# Minibinder substitutions against an Exiguobacterium pentapeptide repeat protein

The surface covered by the binder lay near the C-terminal end of the target, a pentapeptide repeat-containing protein from an unclassified Exiguobacterium. It comprised a lysine-rich stretch with an exposed strand edge and a neighboring, largely nonpolar helix. All structures and outcomes here were computed, and none was tested by experiment.

Target sequence: MVSSSREFDQCKTTGSSFESCTFGGVTVRGGDWSFVNLRHAPLRKMDWSDVRLVEADLYGADLKESRWTNAALTRAVLQHADCTAADFIGADMDGVDFTDVTLKKTKLDVMQAVQVARSLGAIVE

Starting binder, 78 residues: QPLWKVVEIQEATTKDKDGEEITVQAFIFRNRRTGRYLVWLFLSNGVAEVDTETFATLEEAREEAKEAIEELLEEIRQ

Predicted starting complex, target first:
């Protein structure tokens, strides 16, 4: 597909597969991306704020410097994703397993940090 | 007993561009099983910066904590 500025504004893309896609010049504004296949997707620096991604498959995705503010990531798959410098403040990440996820300077709220600690085998008091 | 125990906290305070005071705390954790250390940052505004890299010695973790605090203070000040 010839690249142009593309926008997904309040789109319902549930269950779609983007595994082999490039995302250069793509803007996402809200919408429902639940159950989407984004395995190994190149999502660096993208802004997914306020997007619904319930049970989205982000296995091995490049999330470096991406923003997920207030996104719904309930039970999303993040194994082997690179979340270096990603911002998840306010995202609903209930049920996300942080085992084997790359976290470097990753911005989380306190409840999410607790969840990461549990994945590392810590008991939070 | 928690697998990761807090063994040291380093702290620094700065003001953001609007003059609001932000305190940064670097928590150094030691793994009771492996003896390795990790460093997480907590800001007074409710943000955490998490890093799962571990270090073999407390001195290495201390240096990482110092560097991480300095970087974050600069980011806060803009």
């Amino acid at each position: 597909m010839v690249s142009s500025s593309r926008e997904f504004d309040q789109c319902k893309t549930t269950g779609s597969s983007f595994e082999s896609c490039t995302f250069g010049g793509v803007t996402v504004r809200g919408g429902d991306w639940s159950f989407v296949n984004l395995r190994h997707a190149p999502l660096r620096k993208m802004d997914w704020s306020d997007v619904r991604l319930v049970e989205a498959d982000l296995y091995g995705a490049d999330l470096k410097e991406s923003r997920w503010t207030n996104a719904a990531l309930t039970r999303a798959v993040l194994q082997h994703a690179d979340c270096t410098a990603a911002d998840f403040i306010g995202a609903d990440m209930d049920g996300v397993d942080f085992t084997d996820v790359t976290l470097k300077k990753t911005k989380l709220d306190v409840m999410q940090a607790v969840q990461v600690a549990r994945s590392l085998g810590a008991i939070v008091e | 007993q928690p697998l990761w125990k807090v063994v040291e906290i380093q702290e620094a305070t700065t003001k953001d561009k609007d003059g609001e005071e932000i305190t940064v705390q670097a928590f150094i954790f030691r793994n009771r099983r492996t003896g390795r250390y990790l460093v997480w940052l907590f800001l007074s505004n409710g943000v955490a910066e998490v890093d799962t890299e571990t270090f073999a010695t407390l001195e290495e973790a201390r240096e990482e904590a110092k560097e991480a605090i300095e970087e974050l203070l600069e980011e806060i000040r803009q």

Residues numbered above 78 below belong to the target, and all others to the binder. In the starting model, binder A48, V50 and T52, on and just beyond strand 4, formed backbone hydrogen bonds along target L103–L108. Binder W40 rested against the target helix, while E71 and E75 made salt bridges with target K105 and K107. Each mutant was built from and compared with the current lead, initially the starting binder.

## E49R

E49R gave a predicted loss. On strand 4, glutamate had lain against target K107. Arginine kept that contact but brought a positive charge close to the lysine, so repulsion was the likely cause.

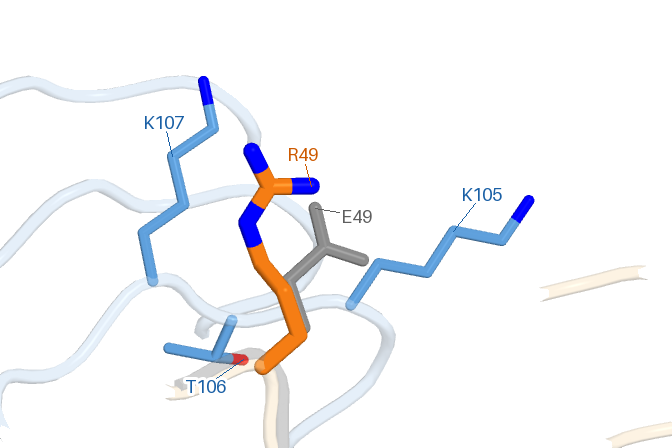
Binder E49R near target K105, T106 and K107, with the old side chain gray, the new one orange and target residues blue. Only one of the repeated predictions is pictured each time, with dashes for its possible hydrogen bonds; the text goes by what most predictions agree on, which may be fewer bonds.

## L3F/D51R/E71P

Predicted affinity decreased sharply with L3F/D51R/E71P, and the mutant could not be placed reliably on the target. Previously, L3 had contacted target G121, D51 had lain against K104 and E71 had paired with K105. Arginine beside a lysine and proline within the binder's helix were both plausible liabilities, though their effects were not separated.

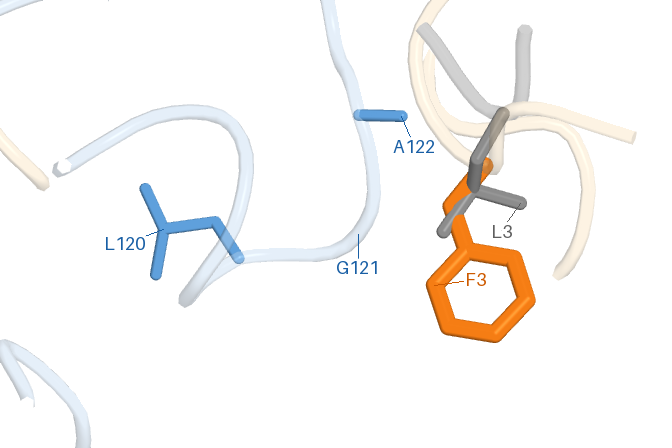
Binder L3F with target L120, G121 and A122.

## V50I

The V50I mutant was inferior by the score. Isoleucine preserved valine's backbone hydrogen bonds to target K105 and T106 and its packing against L103 and L108, and also reached A113. The added contact did not explain the result, but the site may have been too snug for another methylene group.

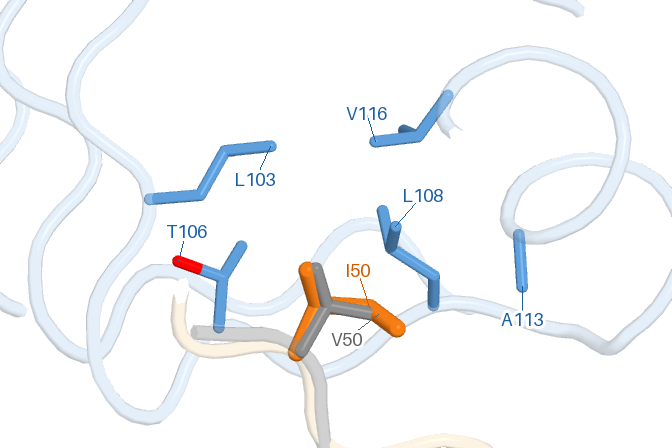
Binder V50I among target L103, T106, L108, A113 and V116.

## Q1N/L38R/E49D

Q1N/L38R/E49D was predicted to destabilize the complex severely, leaving no trustworthy binding mode. Binder Q1 had only grazed target I123, L38 had lacked a stable contact, and E49 had lain against K107. A charge at position 38 might have disturbed the binder's sheet, but no single substitution could be blamed.

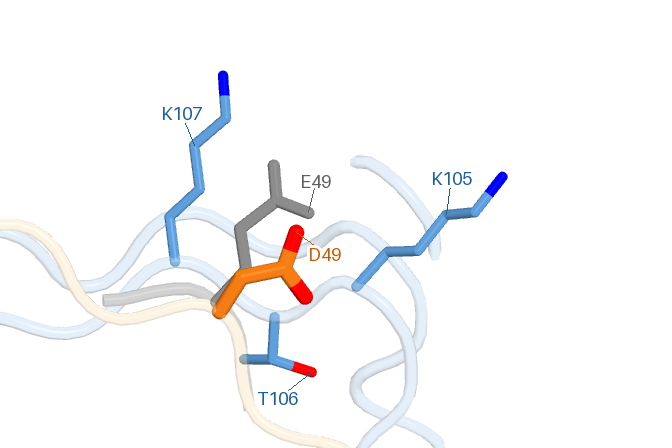
Binder E49D beside target K105, T106 and K107.

## A48V

A48V produced a predicted gain and became the current lead. Alanine, on strand 4, had offered only a backbone hydrogen bond to target L108. Valine kept it and added packing against V110 and A113, while binder V47 gained contact with K107. A branched side chain well suited to strands probably filled spare room beside the target helix.

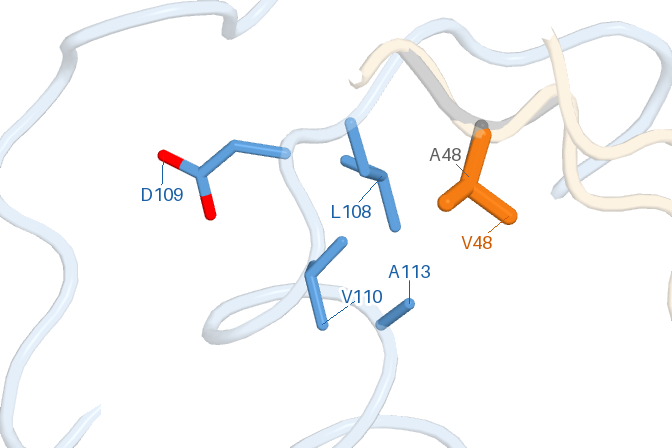
Binder A48V with target L108, D109, V110 and A113.

## P2M/V50N/E71Q

A large predicted loss followed P2M/V50N/E71Q, for which no dependable complex emerged. Binder P2 had made no lasting contact, V50 had nestled against target L103 and L108, and E71 had paired with K105. Putting a polar amide among leucines seemed the likeliest problem, although it was not tested alone.

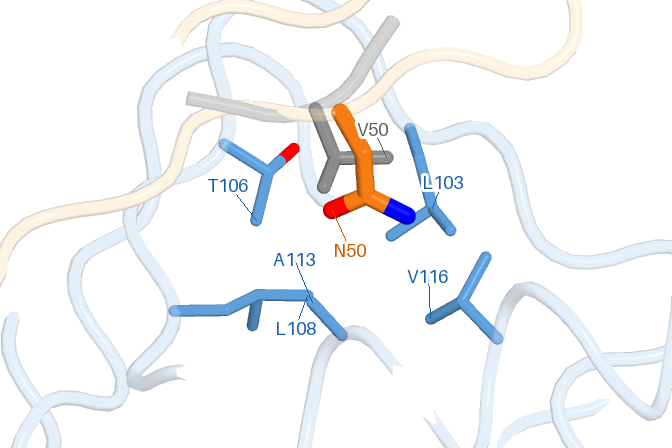
Binder V50N, laid onto the earlier design's pose, with target L103, T106, L108, A113 and V116.

## L3I/D51E/E71H

With L3I/D51E/E71H, predicted affinity decreased. Isoleucine still met target G121, and binder P2 gained contact with I123. However, E51 only skimmed K104, against which aspartate had rested, and H71 gave up the salt bridge to K105. Looser engagement of the lysines may have contributed.

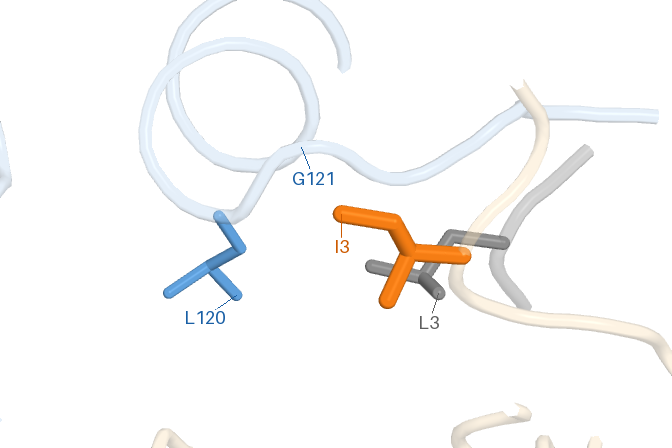
Binder L3I near target L120 and G121.

## V50I/T52Y

V50I/T52Y was far inferior by the score. Both positions kept their backbone hydrogen bonds. I50 newly reached target A113 and V116, while Y52, in the loop after strand 4, added V116 and a hydrogen bond to the F98 backbone. Binder W40 lost contact with A113, suggesting that the extra bulk crowded existing packing.

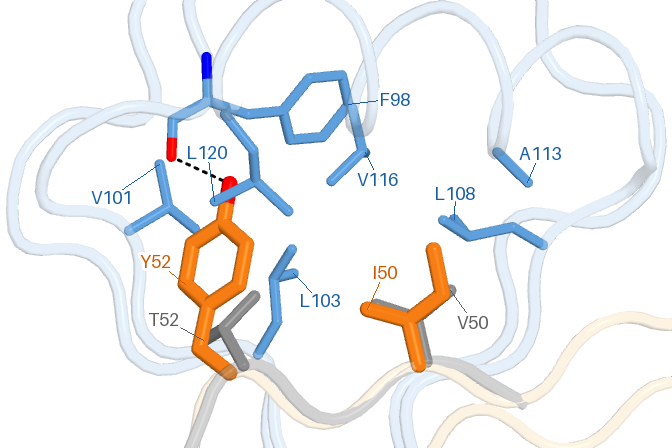
Binder V50I/T52Y with target F98, V101, L103, L108, A113, V116 and L120.

## W40L/L58E

W40L/L58E was predicted to destabilize the complex greatly. From strand 3, tryptophan had covered target A113, V116 and A117, whereas leucine made no persistent contact. Helix position 58 stayed off the interface. Losing the broad indole ring was the more direct explanation, though L58E could have affected the binder's fold.

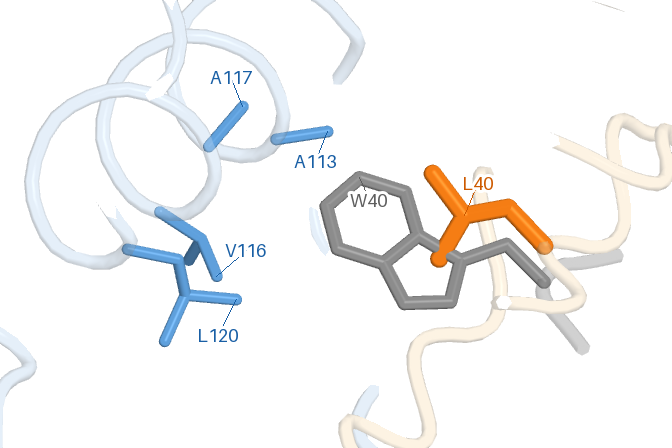
Binder W40L facing target A113, V116, A117 and L120.

## V47L/D51E/E75S

Predicted affinity fell steeply for V47L/D51E/E75S. Leucine on strand 4 kept contact with target K107 but lost I89, and E51 still lay against K104. Serine abolished the salt bridge from position 75 to K107. Binder E49, which in the current lead touched K105 and paired with K107, lost both interactions. Leaving K107 without acidic partners may have been costly.

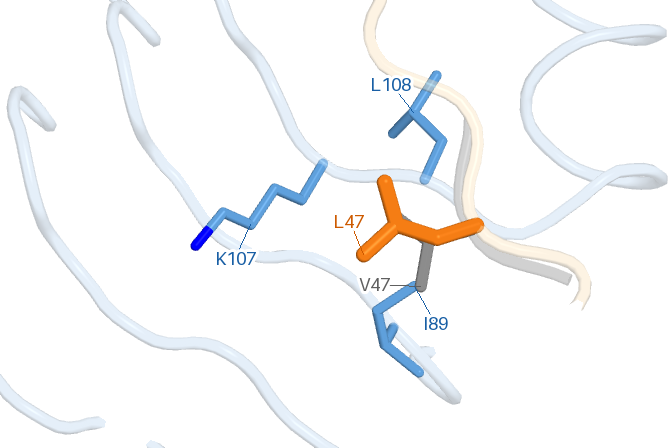
Binder V47L with target I89, K107 and L108.

## V48H

On its own, V48H caused a large predicted loss, and the binder's placement became uncertain. Valine had fitted against target V110 and A113 while its backbone bonded to L108. The larger, more polar imidazole probably could not occupy that space without disrupting the strand pairing.

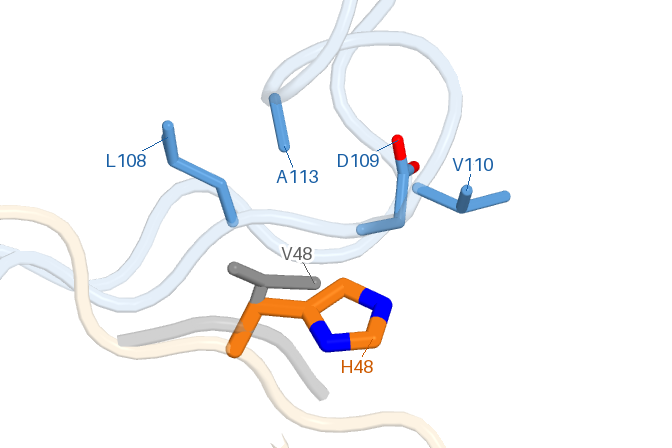
Binder V48H beside target L108, D109, V110 and A113.

## L3M

L3M left predicted affinity essentially unchanged, and the current lead was retained. This residue in the binder's N-terminal loop exchanged contact with target G121 for V124 and E125. A flexible nonpolar side chain apparently found a comparable resting place at the rim of the interface.

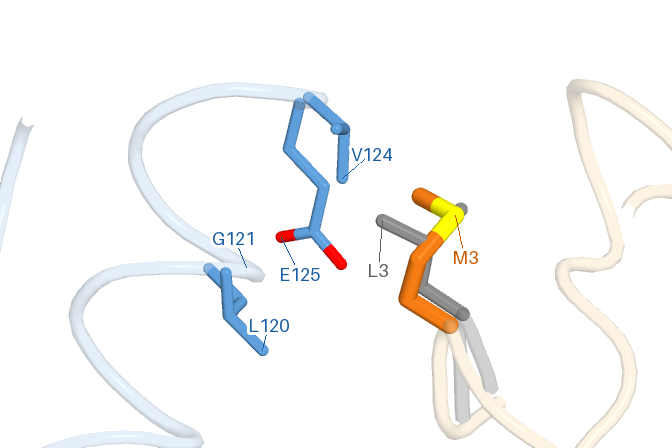
Binder L3M with target L120, G121, V124 and E125.

## F27Y/E49Q

F27Y/E49Q was superior by the score and became the current lead. Position 27, on strand 2, had no regular target contact before or after. Glutamine at 49 stayed against target K105 but lacked glutamate's salt bridge to K107. That bridge was evidently dispensable here, perhaps because binder E75 also served K107, but the contacts did not explain the improvement.

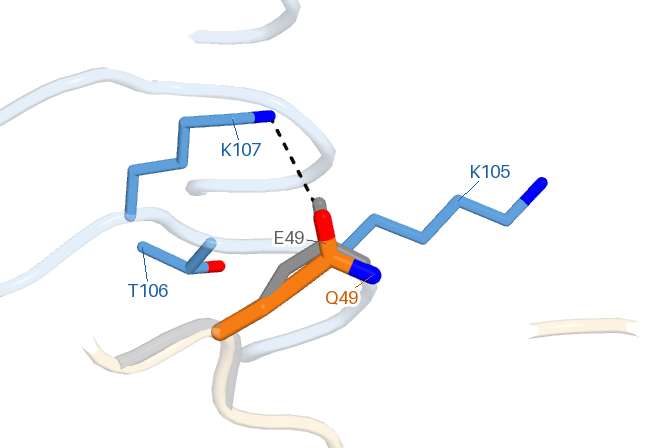
Binder E49Q near target K105, T106 and K107.

## L3F/V48A

L3F/V48A was predicted to destabilize the complex. Position 3 touched the target only lightly with either side chain. Alanine at 48 kept the backbone bond to target L108 but surrendered V110 and A113, and binder V47 lost K107. This reversed the contacts gained with A48V, making the reversion the probable cause.

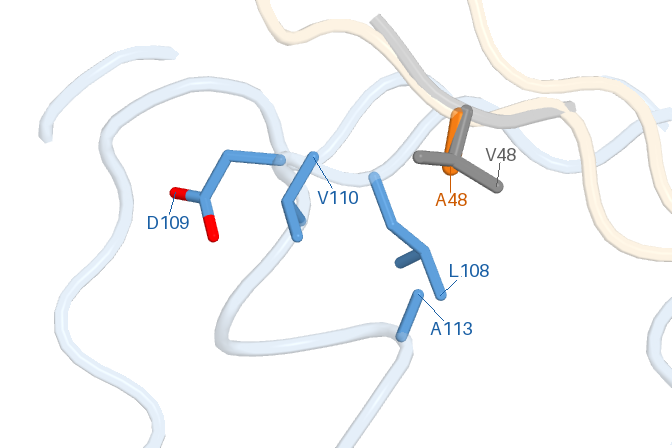
Binder V48A with target L108, D109, V110 and A113.

## G46W/Q49D/E75W

The G46W/Q49D/E75W mutant showed a large predicted loss. Where glycine had only brushed the target, W46 gained packing and a backbone hydrogen bond with V110. D49 formed a salt bridge to K107, while W75 traded its predecessor's bridge for simple packing. Binder L72 gained contact with K107 and V47 lost it. The new contacts did not account for the outcome, although the bulky tryptophans may have strained the fit.

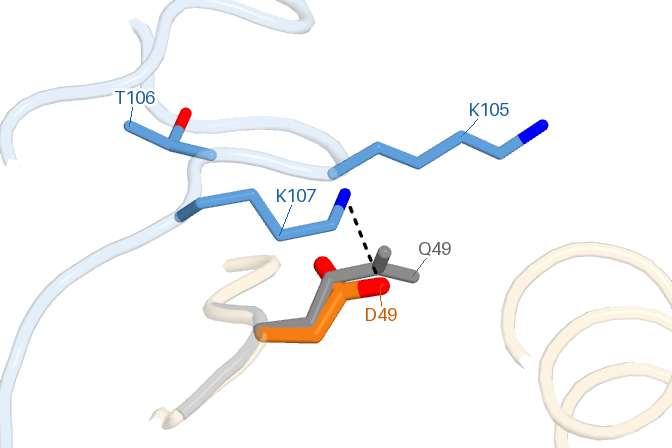
Binder Q49D beside target K105, T106 and K107.

## I22V/L38F/L73E

Predicted affinity increased with I22V/L38F/L73E, which became the current lead. None of the new side chains, on strand 2, strand 3 and the helix respectively, held a consistent target contact, and L38 had merely grazed target L120. Elsewhere, binder L3 gained A122 and W4 gained A117 and L120, while T52 lost L120. The substitutions may have acted indirectly, seating the binder's N-terminal end against the target helix.

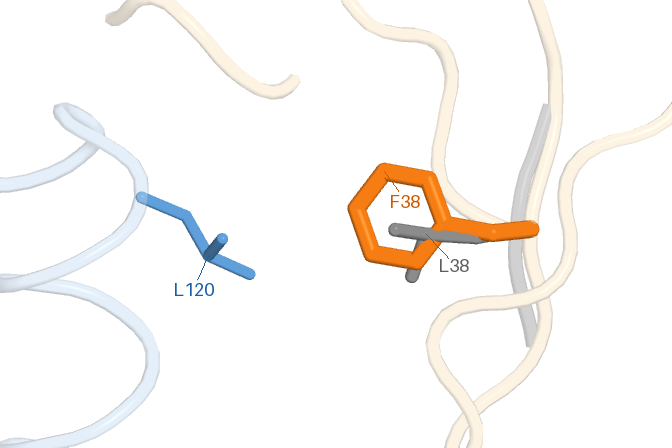
Binder L38F with target L120.

## L3M/W40Y/D51S

L3M/W40Y/D51S was markedly inferior by the score. M3 kept target G121 but lost A122, and S51 replaced packing against K104 with a hydrogen bond to the K105 backbone. Tyrosine at 40 only skimmed V116 and L120, giving up tryptophan's coverage of the helix. Since L3M had been neutral earlier, suspicion fell on the other substitutions, particularly the smaller, more polar ring.

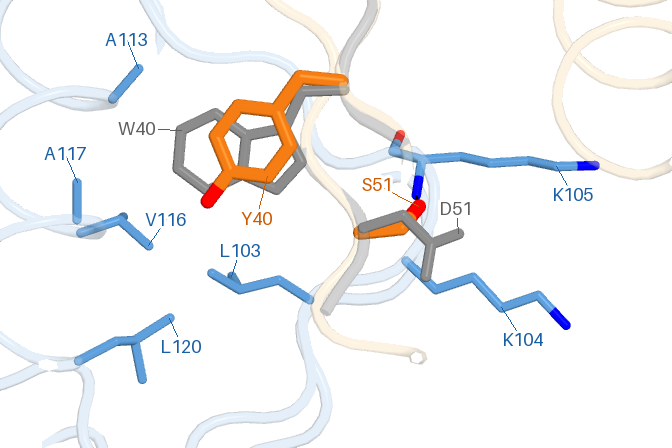
Binder W40Y/D51S with target L103, K104, K105, A113, V116, A117 and L120.

## E71D

E71D brought neither a clear predicted gain nor a loss, so the current lead stayed. The shorter acid on the binder's helix lost the salt bridge and made only marginal contact with target K105. That particular bridge therefore seemed to contribute little, at least while a negative charge remained nearby.

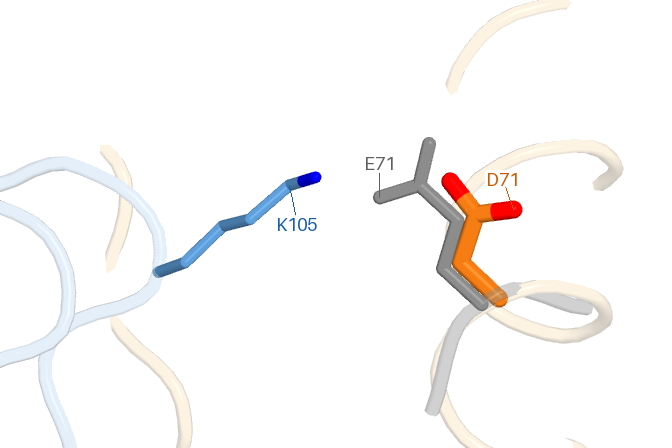
Binder E71D near target K105.

## L3R/E71R

For L3R/E71R, predicted affinity decreased. R3 lost leucine's packing against target G121 and A122, making only glancing contact with G121 and I123. R71 replaced the salt bridge with a like charge near K105. Repulsion was plausible, echoing E49R, but the lost nonpolar contact could also have mattered.

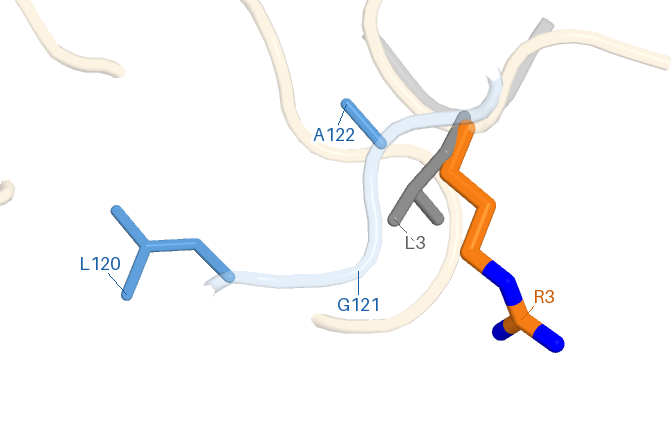
Binder L3R with target L120, G121 and A122.

## Final design and the target's preferences

The best design carried I22V/F27Y/L38F/A48V/E49Q/L73E. It was far superior to the starting binder by the score, and its interface was predicted with confidence.

Final binder: QPLWKVVEIQEATTKDKDGEEVTVQAYIFRNRRTGRYFVWLFLSNGVVQVDTETFATLEEAREEAKEAIEELEEEIRQ

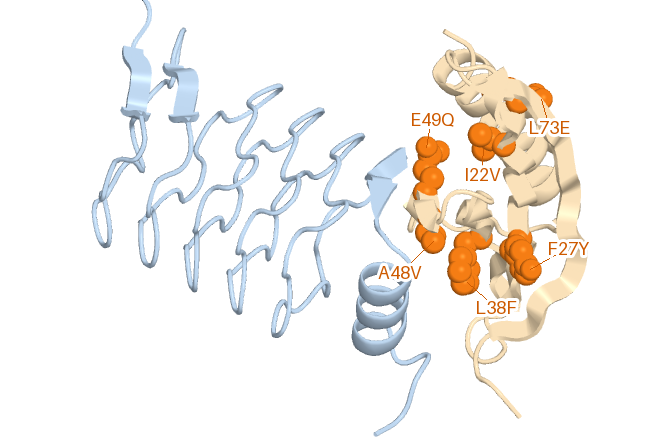
The whole final complex, with the target pale blue, the binder pale orange and side chains that differ from the start as orange spheres.

The predictions favored a binder strand paired with target L103–L108 through the backbones of positions 48, 50 and 52, with compact nonpolar side chains at 48 and 50. Valine at 48, against target V110 and A113, was the only improvement isolated to a single substitution. Alanine there appeared too small and histidine too large or polar. At 50, against L103 and L108, even isoleucine was disfavored.

Over the target helix, the models favored tryptophan at binder position 40, supported by W4 and a nonpolar residue at 3. Leucine and tyrosine at 40 both lost that coverage, albeit in mutants with other substitutions.

Near target K104, K105 and K107, the predictions favored acidic or neutral polar side chains, with Q49, D51, E71 and E75 in the final binder. The salt bridges from 49 and 71 appeared dispensable, whereas both mutants that replaced E75, alongside other changes, fared much worse. The main things to avoid were positive charge facing these lysines and excess bulk along the paired strand, where additional contacts often accompanied lower predicted affinity.